The site on this bacterial HicA-family toxin posed a mixed chemical problem. Arginines and acidic side chains lay among leucines and a tryptophan, so an antibody Fv had to accommodate both signs of charge while covering nonpolar surface. All structures here were computed, and each verdict came from a prediction about the interface, with no affinity measured.

Target: MSDCSGRTGQELSRALEKIGFRVLRRRDEYLYLRHPDGRSTTVPTRDGERIGPGLLALILRDCELWRRQLAELL

Starting Fv: VH: EVQLVESGGGLVQPGGSLRLSCVASGLTLDDYDTSWVRQAPGKGLEWVSAIMRNTGSTYYSDSVKGRFTISRDSSMNTLYLQMDSLRVEDTAVYFCARDMPRNYDSDSGGGVALAYWGQGTLVTVSS VL: QSVVTQPPSVSAAPGQKVTISCSGGSFGDEYVLVSWYQQLPGTAPKLLIYDNNKRPSGIPDRFSGSKSGTSATLDITGLQTGDEADYYCGTYDDDSPEIVFGGGTKLTVL

Predicted starting complex, target first:
Amino acid sequence: MSDCSGRTGQELSRALEKIGFRVLRRRDEYLYLRHPDGRSTTVPTRDGERIGPGLLALILRDCELWRRQLAELL
Amino acid sequence: EVQLVESGGGLVQPGGSLRLSCVASGLTLDDYDTSWVRQAPGKGLEWVSAIMRNTGSTYYSDSVKGRFTISRDSSMNTLYLQMDSLRVEDTAVYFCARDMPRNYDSDSGGGVALAYWGQGTLVTVSS
Amino acid sequence: QSVVTQPPSVSAAPGQKVTISCSGGSFGDEYVLVSWYQQLPGTAPKLLIYDNNKRPSGIPDRFSGSKSGTSATLDITGLQTGDEADYYCGTYDDDSPEIVFGGGTKLTVL
Repeated sequence: MSDCSGRTGQELSRALEKIGFRVLRRRDEYLYLRHPDGRSTTVPTRDGERIGPGLLALILRDCELWRRQLAELL
Repeated sequence: EVQLVESGGGLVQPGGSLRLSCVASGLTLDDYDTSWVRQAPGKGLEWVSAIMRNTGSTYYSDSVKGRFTISRDSSMNTLYLQMDSLRVEDTAVYFCARDMPRNYDSDSGGGVALAYWGQGTLVTVSS
Repeated sequence: QSVVTQPPSVSAAPGQKVTISCSGGSFGDEYVLVSWYQQLPGTAPKLLIYDNNKRPSGIPDRFSGSKSGTSATLDITGLQTGDEADYYCGTYDDDSPEIVFGGGTKLTVL
């Protein structure tokens, strides 16, 4: 990943929706996403900005998604 | 003050069973992913199992899968490791450990960050 | 990532700097985050560094971490005899919440 594209908050939110997460609430520049099985997370959606590695790792753990699985979704 | 206290270790013959407990105080176990990590005498750290805070999903290393069962009791604020079909290579000090608090306000806290550890309990599997 | 490698031992004199390395095939991915643990003799591990280079509260700044290429490093400056311990790096597996630890590095302060 040589730039910010592919891992923005908007892109991550769309990828999560593909696997069943739904946006329940938007507050400021954050989305709260929830899956019917109880998984939930918070995704920042600042326009055009890439989610940093630490926050991305946190969101993925909330979703029980692992690094290899994320590559398949984006 | 956060404290994790393991118990239940002891001497057991191969093929035997033990149940380890980790009692937490100063924190609620359900709010965090928690893990068992073991250390054989004179050896390094080895991850054994984890239970996820949100769903209670359980995960195991290949070396223990099918033989060990992690669980927790929210009312007792206690993490368990049921160890069945024990082998000599399971001999180790077993630690419970817990992740750092989550922080969505900064780019941090998402990698492995076991900030809290118990003192460990020794399991010896010997004939 | 299923294997993370550390040298078995390092040594340095009090007051000196030491660097402990940790190698992993996936470390070149910026998403892969490394943590470091200190284990004093007879005690449980203690978190020193997380997310490659961040210190939890209470860890002095003479401990620092970095990751570049397939390698992560822990630097300890101003070595003290109390720093004599085993040091482990750790990271998450590529496909699960498994934590992959390095084999550990014994630091001797001579």

Numbering runs sequentially along each chain. Binder residues are marked HC (heavy chain) or LC (light chain), and unmarked residues belong to the target. Each mutant was built on the working design, the best one so far, and compared with it.

Incorporating HC D33→Y and LC L33→K was predicted to reduce affinity sharply. HC D33, in CDR-H1, had formed a salt bridge with R61, while LC L33, in CDR-L1, had grazed P53, G54 and A57. The mutant could not be placed reliably. A lysine beside that uncharged patch may have been costly, but the two swaps could not be separated.

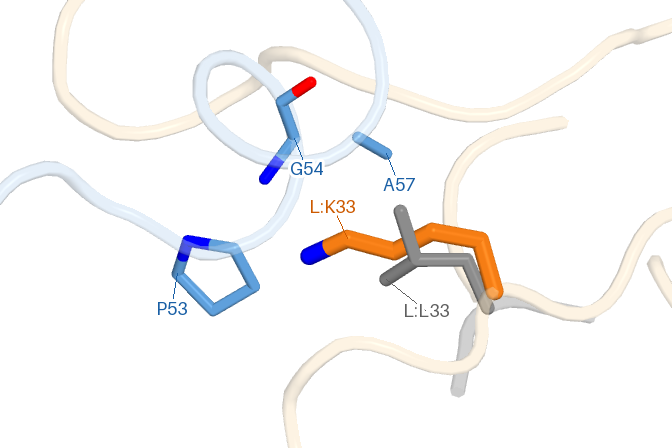
LC L33→K, overlaid on the earlier pose near P53, G54 and A57, with the old side chain gray, the new one orange and target residues blue. The close-ups each come from a single predicted structure, whose polar contacts are dashed; only those that persist from model to model count as bonds in the text.

For LC S26→Y, the model expected binding to fall. This CDR-L1 position only brushed R67 as either serine or tyrosine. The ring found no new partner, and the contacts left the decline unexplained.

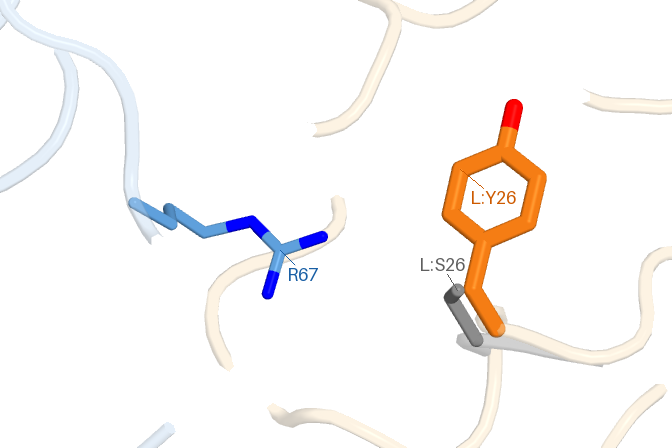
LC S26→Y beside R67.

Given HC Y104→D and LC Y31→K, the mutant was expected to bind far less well than the working design. HC Y104, in CDR-H3, had rested against T42, L55 and L58 and hydrogen-bonded to D62. LC Y31, in CDR-L1, had covered L56, L60 and R67. No dependable pose emerged, plausibly because charges replaced rings on leucine-rich surface, each near a target residue of the same sign.

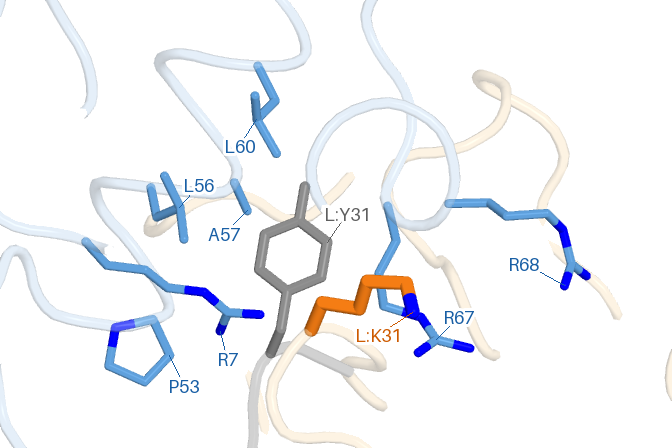
LC Y31→K, overlaid on the earlier pose near L56, L60 and R67.

Incorporating LC D29→E and LC Y92→W lowered the predicted affinity. The glutamate in CDR-L1 kept the salt bridge to R67 but lost the aspartate's close packing. In CDR-L3, tryptophan lay against R61 and W66 without the tyrosine's hydrogen bond to R61. The CDR-H3 backbone gained bonds to R61, but HC D107 lost its bonds to the G54 and L55 backbone. Even chemically similar replacements apparently disturbed the fit.

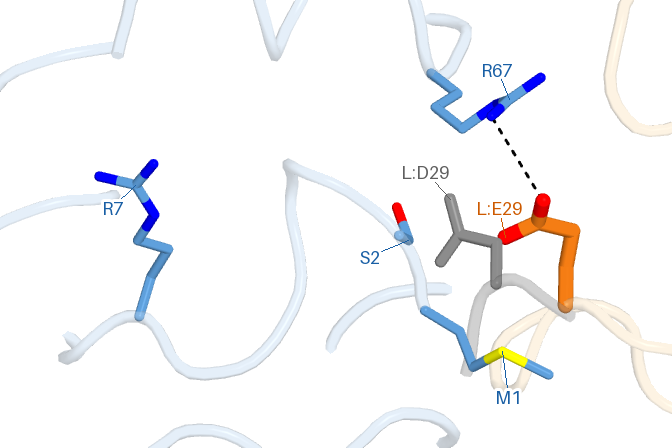
LC D29→E with R7 and R67.

For LC D29→R and LC Y92→D, modelled binding fell. Neither new residue kept a stable contact, so the salt bridge to R67 and the tyrosine's hold on R61 both disappeared. HC Y59 also let go of E64 and W66. New heavy-chain contacts with R61 seemingly did not compensate.

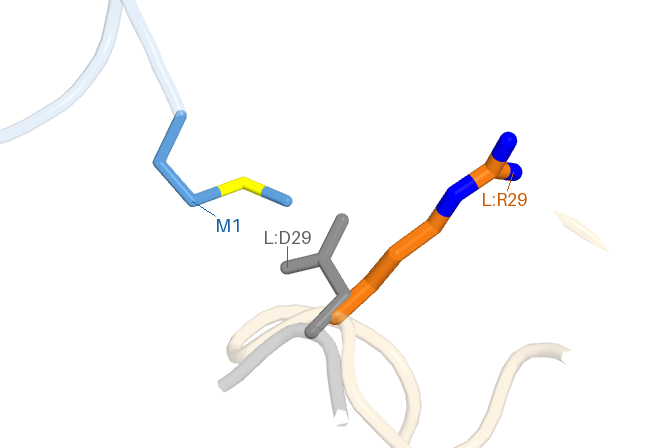
LC D29→R near M1, with the old binder overlaid on the new pose.

Given HC M100→P and HC S108→L, the mutant was expected to surpass the working design in binding, and it took over that role. Neither new CDR-H3 residue touched the target consistently, although the serine had skimmed G54, L55 and L58. Elsewhere, HC R102 no longer sat near the like-charged R61, HC N54 bonded to the D62 backbone and HC S106 met P44, while HC D99 lost its salt bridge to R61. Proline restricts the backbone, so a reshaped loop was a reasonable explanation, but neither swap was tested alone.

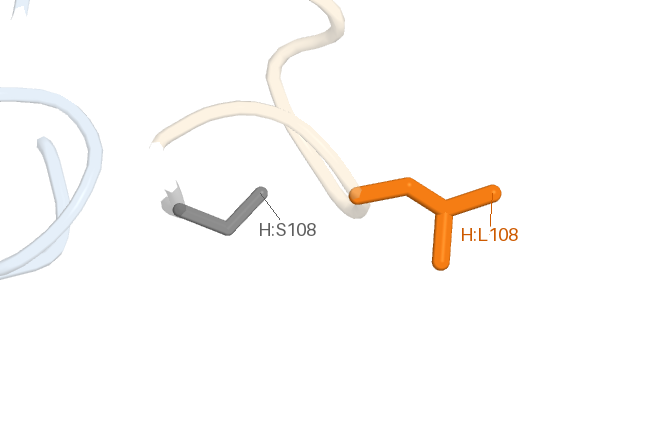
HC S108→L, with the old binder overlaid on the new pose and no target residue close enough to draw.

Incorporating LC Y31→E and LC P97→D was predicted to weaken binding greatly. LC Y31 had by now been nestled among C4, R7, P53, L56, R67 and L70, and LC P97, in CDR-L3, had leaned on W66. The mutant had no credible pose. Carboxylates are costly to take out of water and probably made poor substitutes for these rings, even with arginines nearby.

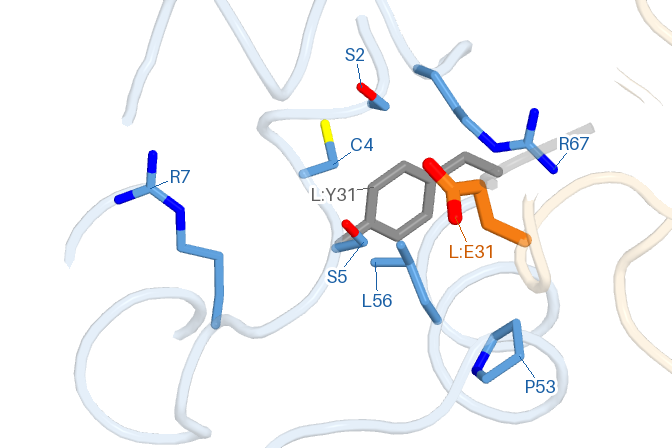
LC Y31→E among C4, R7, P53, L56 and R67.

For HC Y59→H and HC V112→L, the model expected binding to hold roughly steady. Histidine in CDR-H2 gave up the tyrosine's hydrogen bond to E64 and scarcely reached W66. Leucine in CDR-H3 covered A57, L58 and R61 as valine had, and HC S106 gained a bond to E49. The effects may have been small or offsetting, and the pair was not kept.

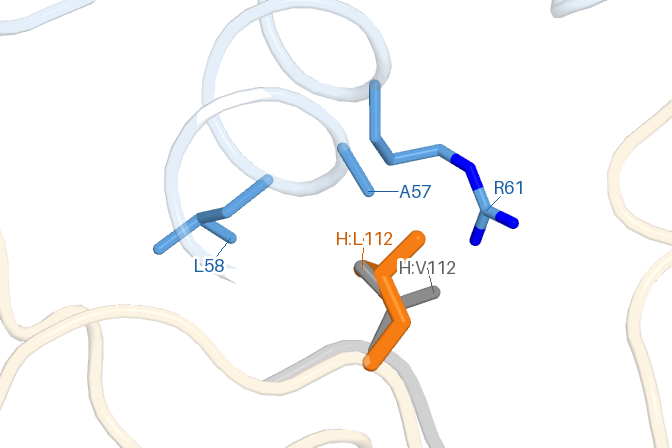
HC V112→L against A57, L58 and R61.

Given HC S106→Y, predicted binding about equalled that of the working design, which stayed in place. The CDR-H3 serine had touched P44 and R46 and hydrogen-bonded to R46. Tyrosine extended the contact to T45 and E49 and bonded to the backbone of R46 and E49, while LC E30 slipped off P53. A wider footprint brought no clear benefit.

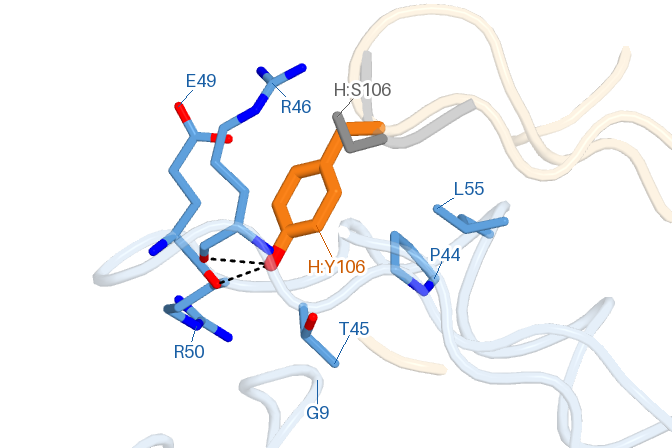
HC S106→Y with P44, T45, R46 and E49.

Incorporating HC D33→R was predicted to boost affinity, and this mutant became the working design. The aspartate's salt bridge to R61 was gone, but arginine lay against both R61 and W66 in a shifted pose. HC M52 also reached W66, and HC N54 traded bonds to the S40 and D62 backbone for bonds to E64, while HC R53 lost its salt bridge to D62. Arginine's long chain and flat guanidinium can pack against an indole or even another arginine. That packing, together with the shift, probably outweighed the lost charge pairs.

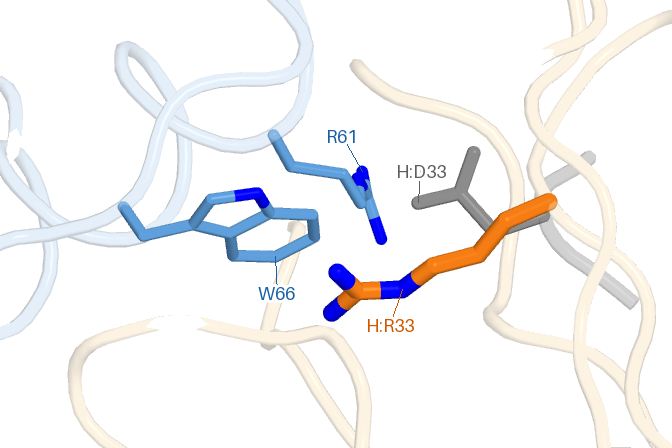
HC D33→R with R61 and W66, with the old binder overlaid on the new pose.

For LC L33→D and LC P97→E, the model expected binding to fall steeply. The leucine had sat against P53 and the proline against W66, and no trustworthy pose was found without them. As in the earlier pairs that put a charge at either position, lost nonpolar contact was a likely cause, though each swap's share remained unknown.

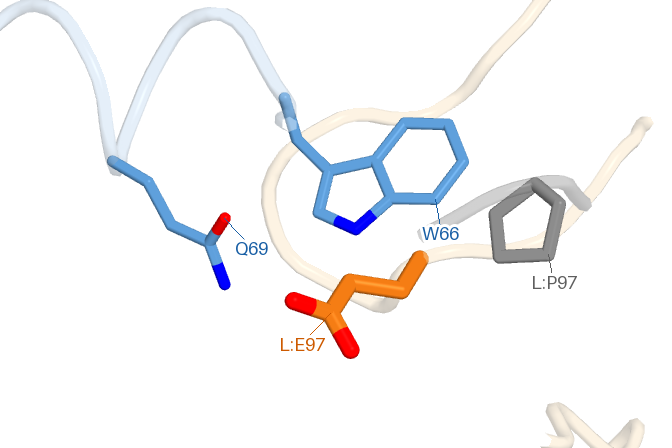
LC P97→E, overlaid on the earlier pose near W66 and Q69.

Given HC Y32→W, the mutant was expected to roughly match the working design in binding, and it was set aside. The CDR-H1 tyrosine had touched R61, whereas tryptophan made no lasting contact. HC R33 also left R61, and LC E30 and LC Y31 lost their bonds to R50. The contacts did not explain why these losses cost so little.

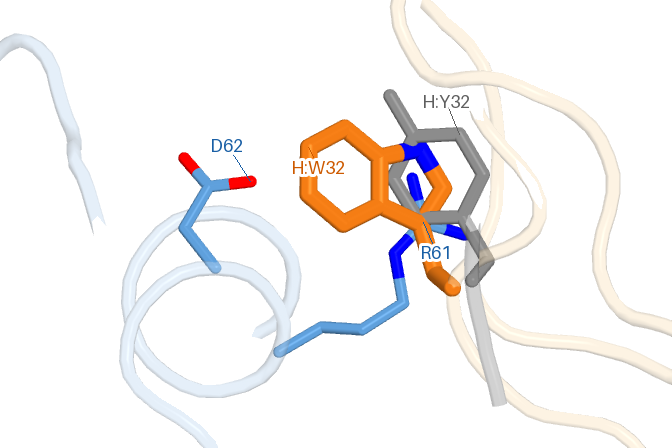
HC Y32→W near R61 and D62.

Incorporating HC G109→D left the predicted affinity about the same, and the swap was dropped. Both residues merely skirted L58, so this CDR-H3 position probably left the new charge in solvent.

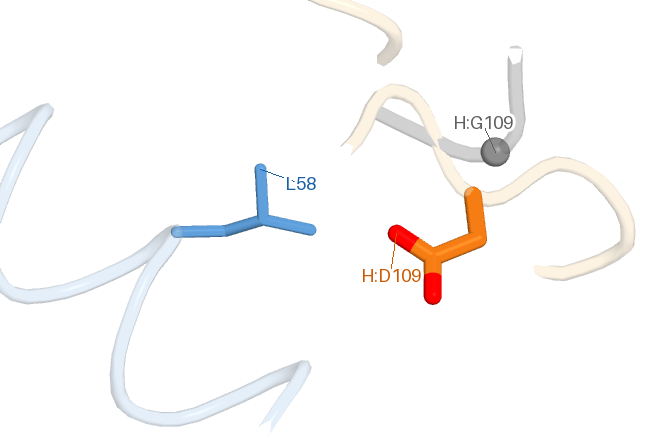
HC G109→D beside L58.

For LC L33→F, computed binding fell. Phenylalanine met P53 as leucine had, and LC Y31 gained contact with R67. However, HC R33 and HC D99 both came away from R61, breaking the salt bridge that HC D99 had regained. The bulkier ring may have nudged the helix carrying P53 and R61, suggesting that shape mattered here as well as hydrophobicity.

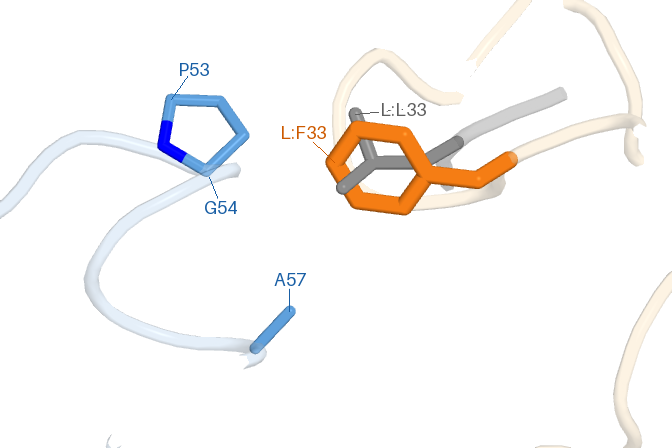
LC L33→F with P53, G54 and A57.

Given HC N54→Y, the mutant was expected to bind about as well as the working design and was not adopted. The CDR-H2 asparagine had touched R39 and bonded to E64 through both backbone and side chain. Tyrosine kept the backbone bond and spread over G38, R39 and E64, perhaps making up in packing what it lost in hydrogen bonding.

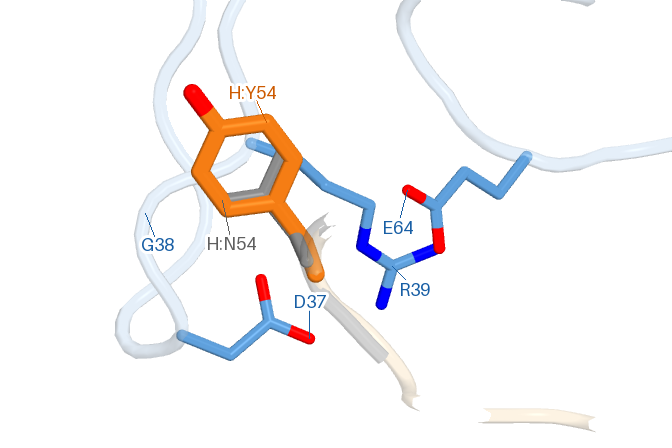
HC N54→Y with G38, R39 and E64.

Incorporating LC D94→E did not appreciably alter the predicted affinity, so the aspartate stayed. This CDR-L3 position bonded backbone to backbone with R67 and R68, which either side chain allowed. Glutamate added packing against R68, while LC D29 lost its salt bridge to R67.

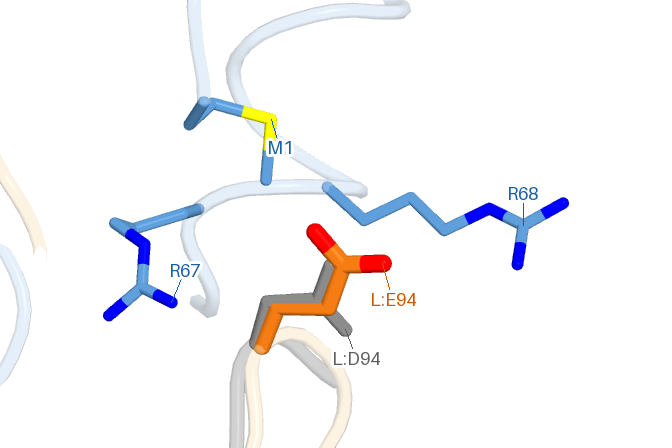
LC D94→E with R67 and R68.

The best design overall carried HC D33→R, HC M100→P and HC S108→L. It had a confidently modelled interface and was predicted to bind far better than the starting Fv.

Final Fv: VH: EVQLVESGGGLVQPGGSLRLSCVASGLTLDDYRTSWVRQAPGKGLEWVSAIMRNTGSTYYSDSVKGRFTISRDSSMNTLYLQMDSLRVEDTAVYFCARDPPRNYDSDLGGGVALAYWGQGTLVTVSS VL: QSVVTQPPSVSAAPGQKVTISCSGGSFGDEYVLVSWYQQLPGTAPKLLIYDNNKRPSGIPDRFSGSKSGTSATLDITGLQTGDEADYYCGTYDDDSPEIVFGGGTKLTVL

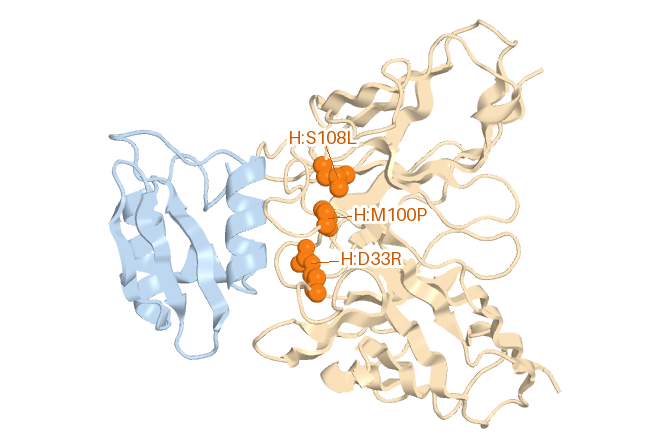
The final complex, with the target pale blue, the binder pale orange and side chains that differ from the start as orange spheres.

The predictions favored a binder that surrounded R61 and covered W66. Arginine at HC 33 touched both, HC D99 supplied a counter-charge to R61, and the backbone of HC P100 and HC G111 bonded to it. HC M52, HC Y59 and LC P97 gave W66 uncharged packing partners. CDR-H2 offered hydrogen bonds to E64, many through its backbone, and HC R102 paired with D62. On the light chain, the favored arrangement kept acids at LC 29 and LC 30 facing R67 and R50, tyrosine at LC 31 over P53 and L56, leucine at LC 33, and the backbone of LC 94 along R67 and R68. Valine at HC 112 covered A57 and L58, and leucine there appeared tolerable.

The largest predicted losses came from paired swaps that put charges in place of packing residues at LC 31, LC 33, LC 97 or HC 104. The predictions also disfavored aromatic rings at LC 26 and LC 33 and changing LC D29 and LC Y92 together. Larger side chains at HC 32, HC 54, HC 106 and HC 109 earned no clear advantage.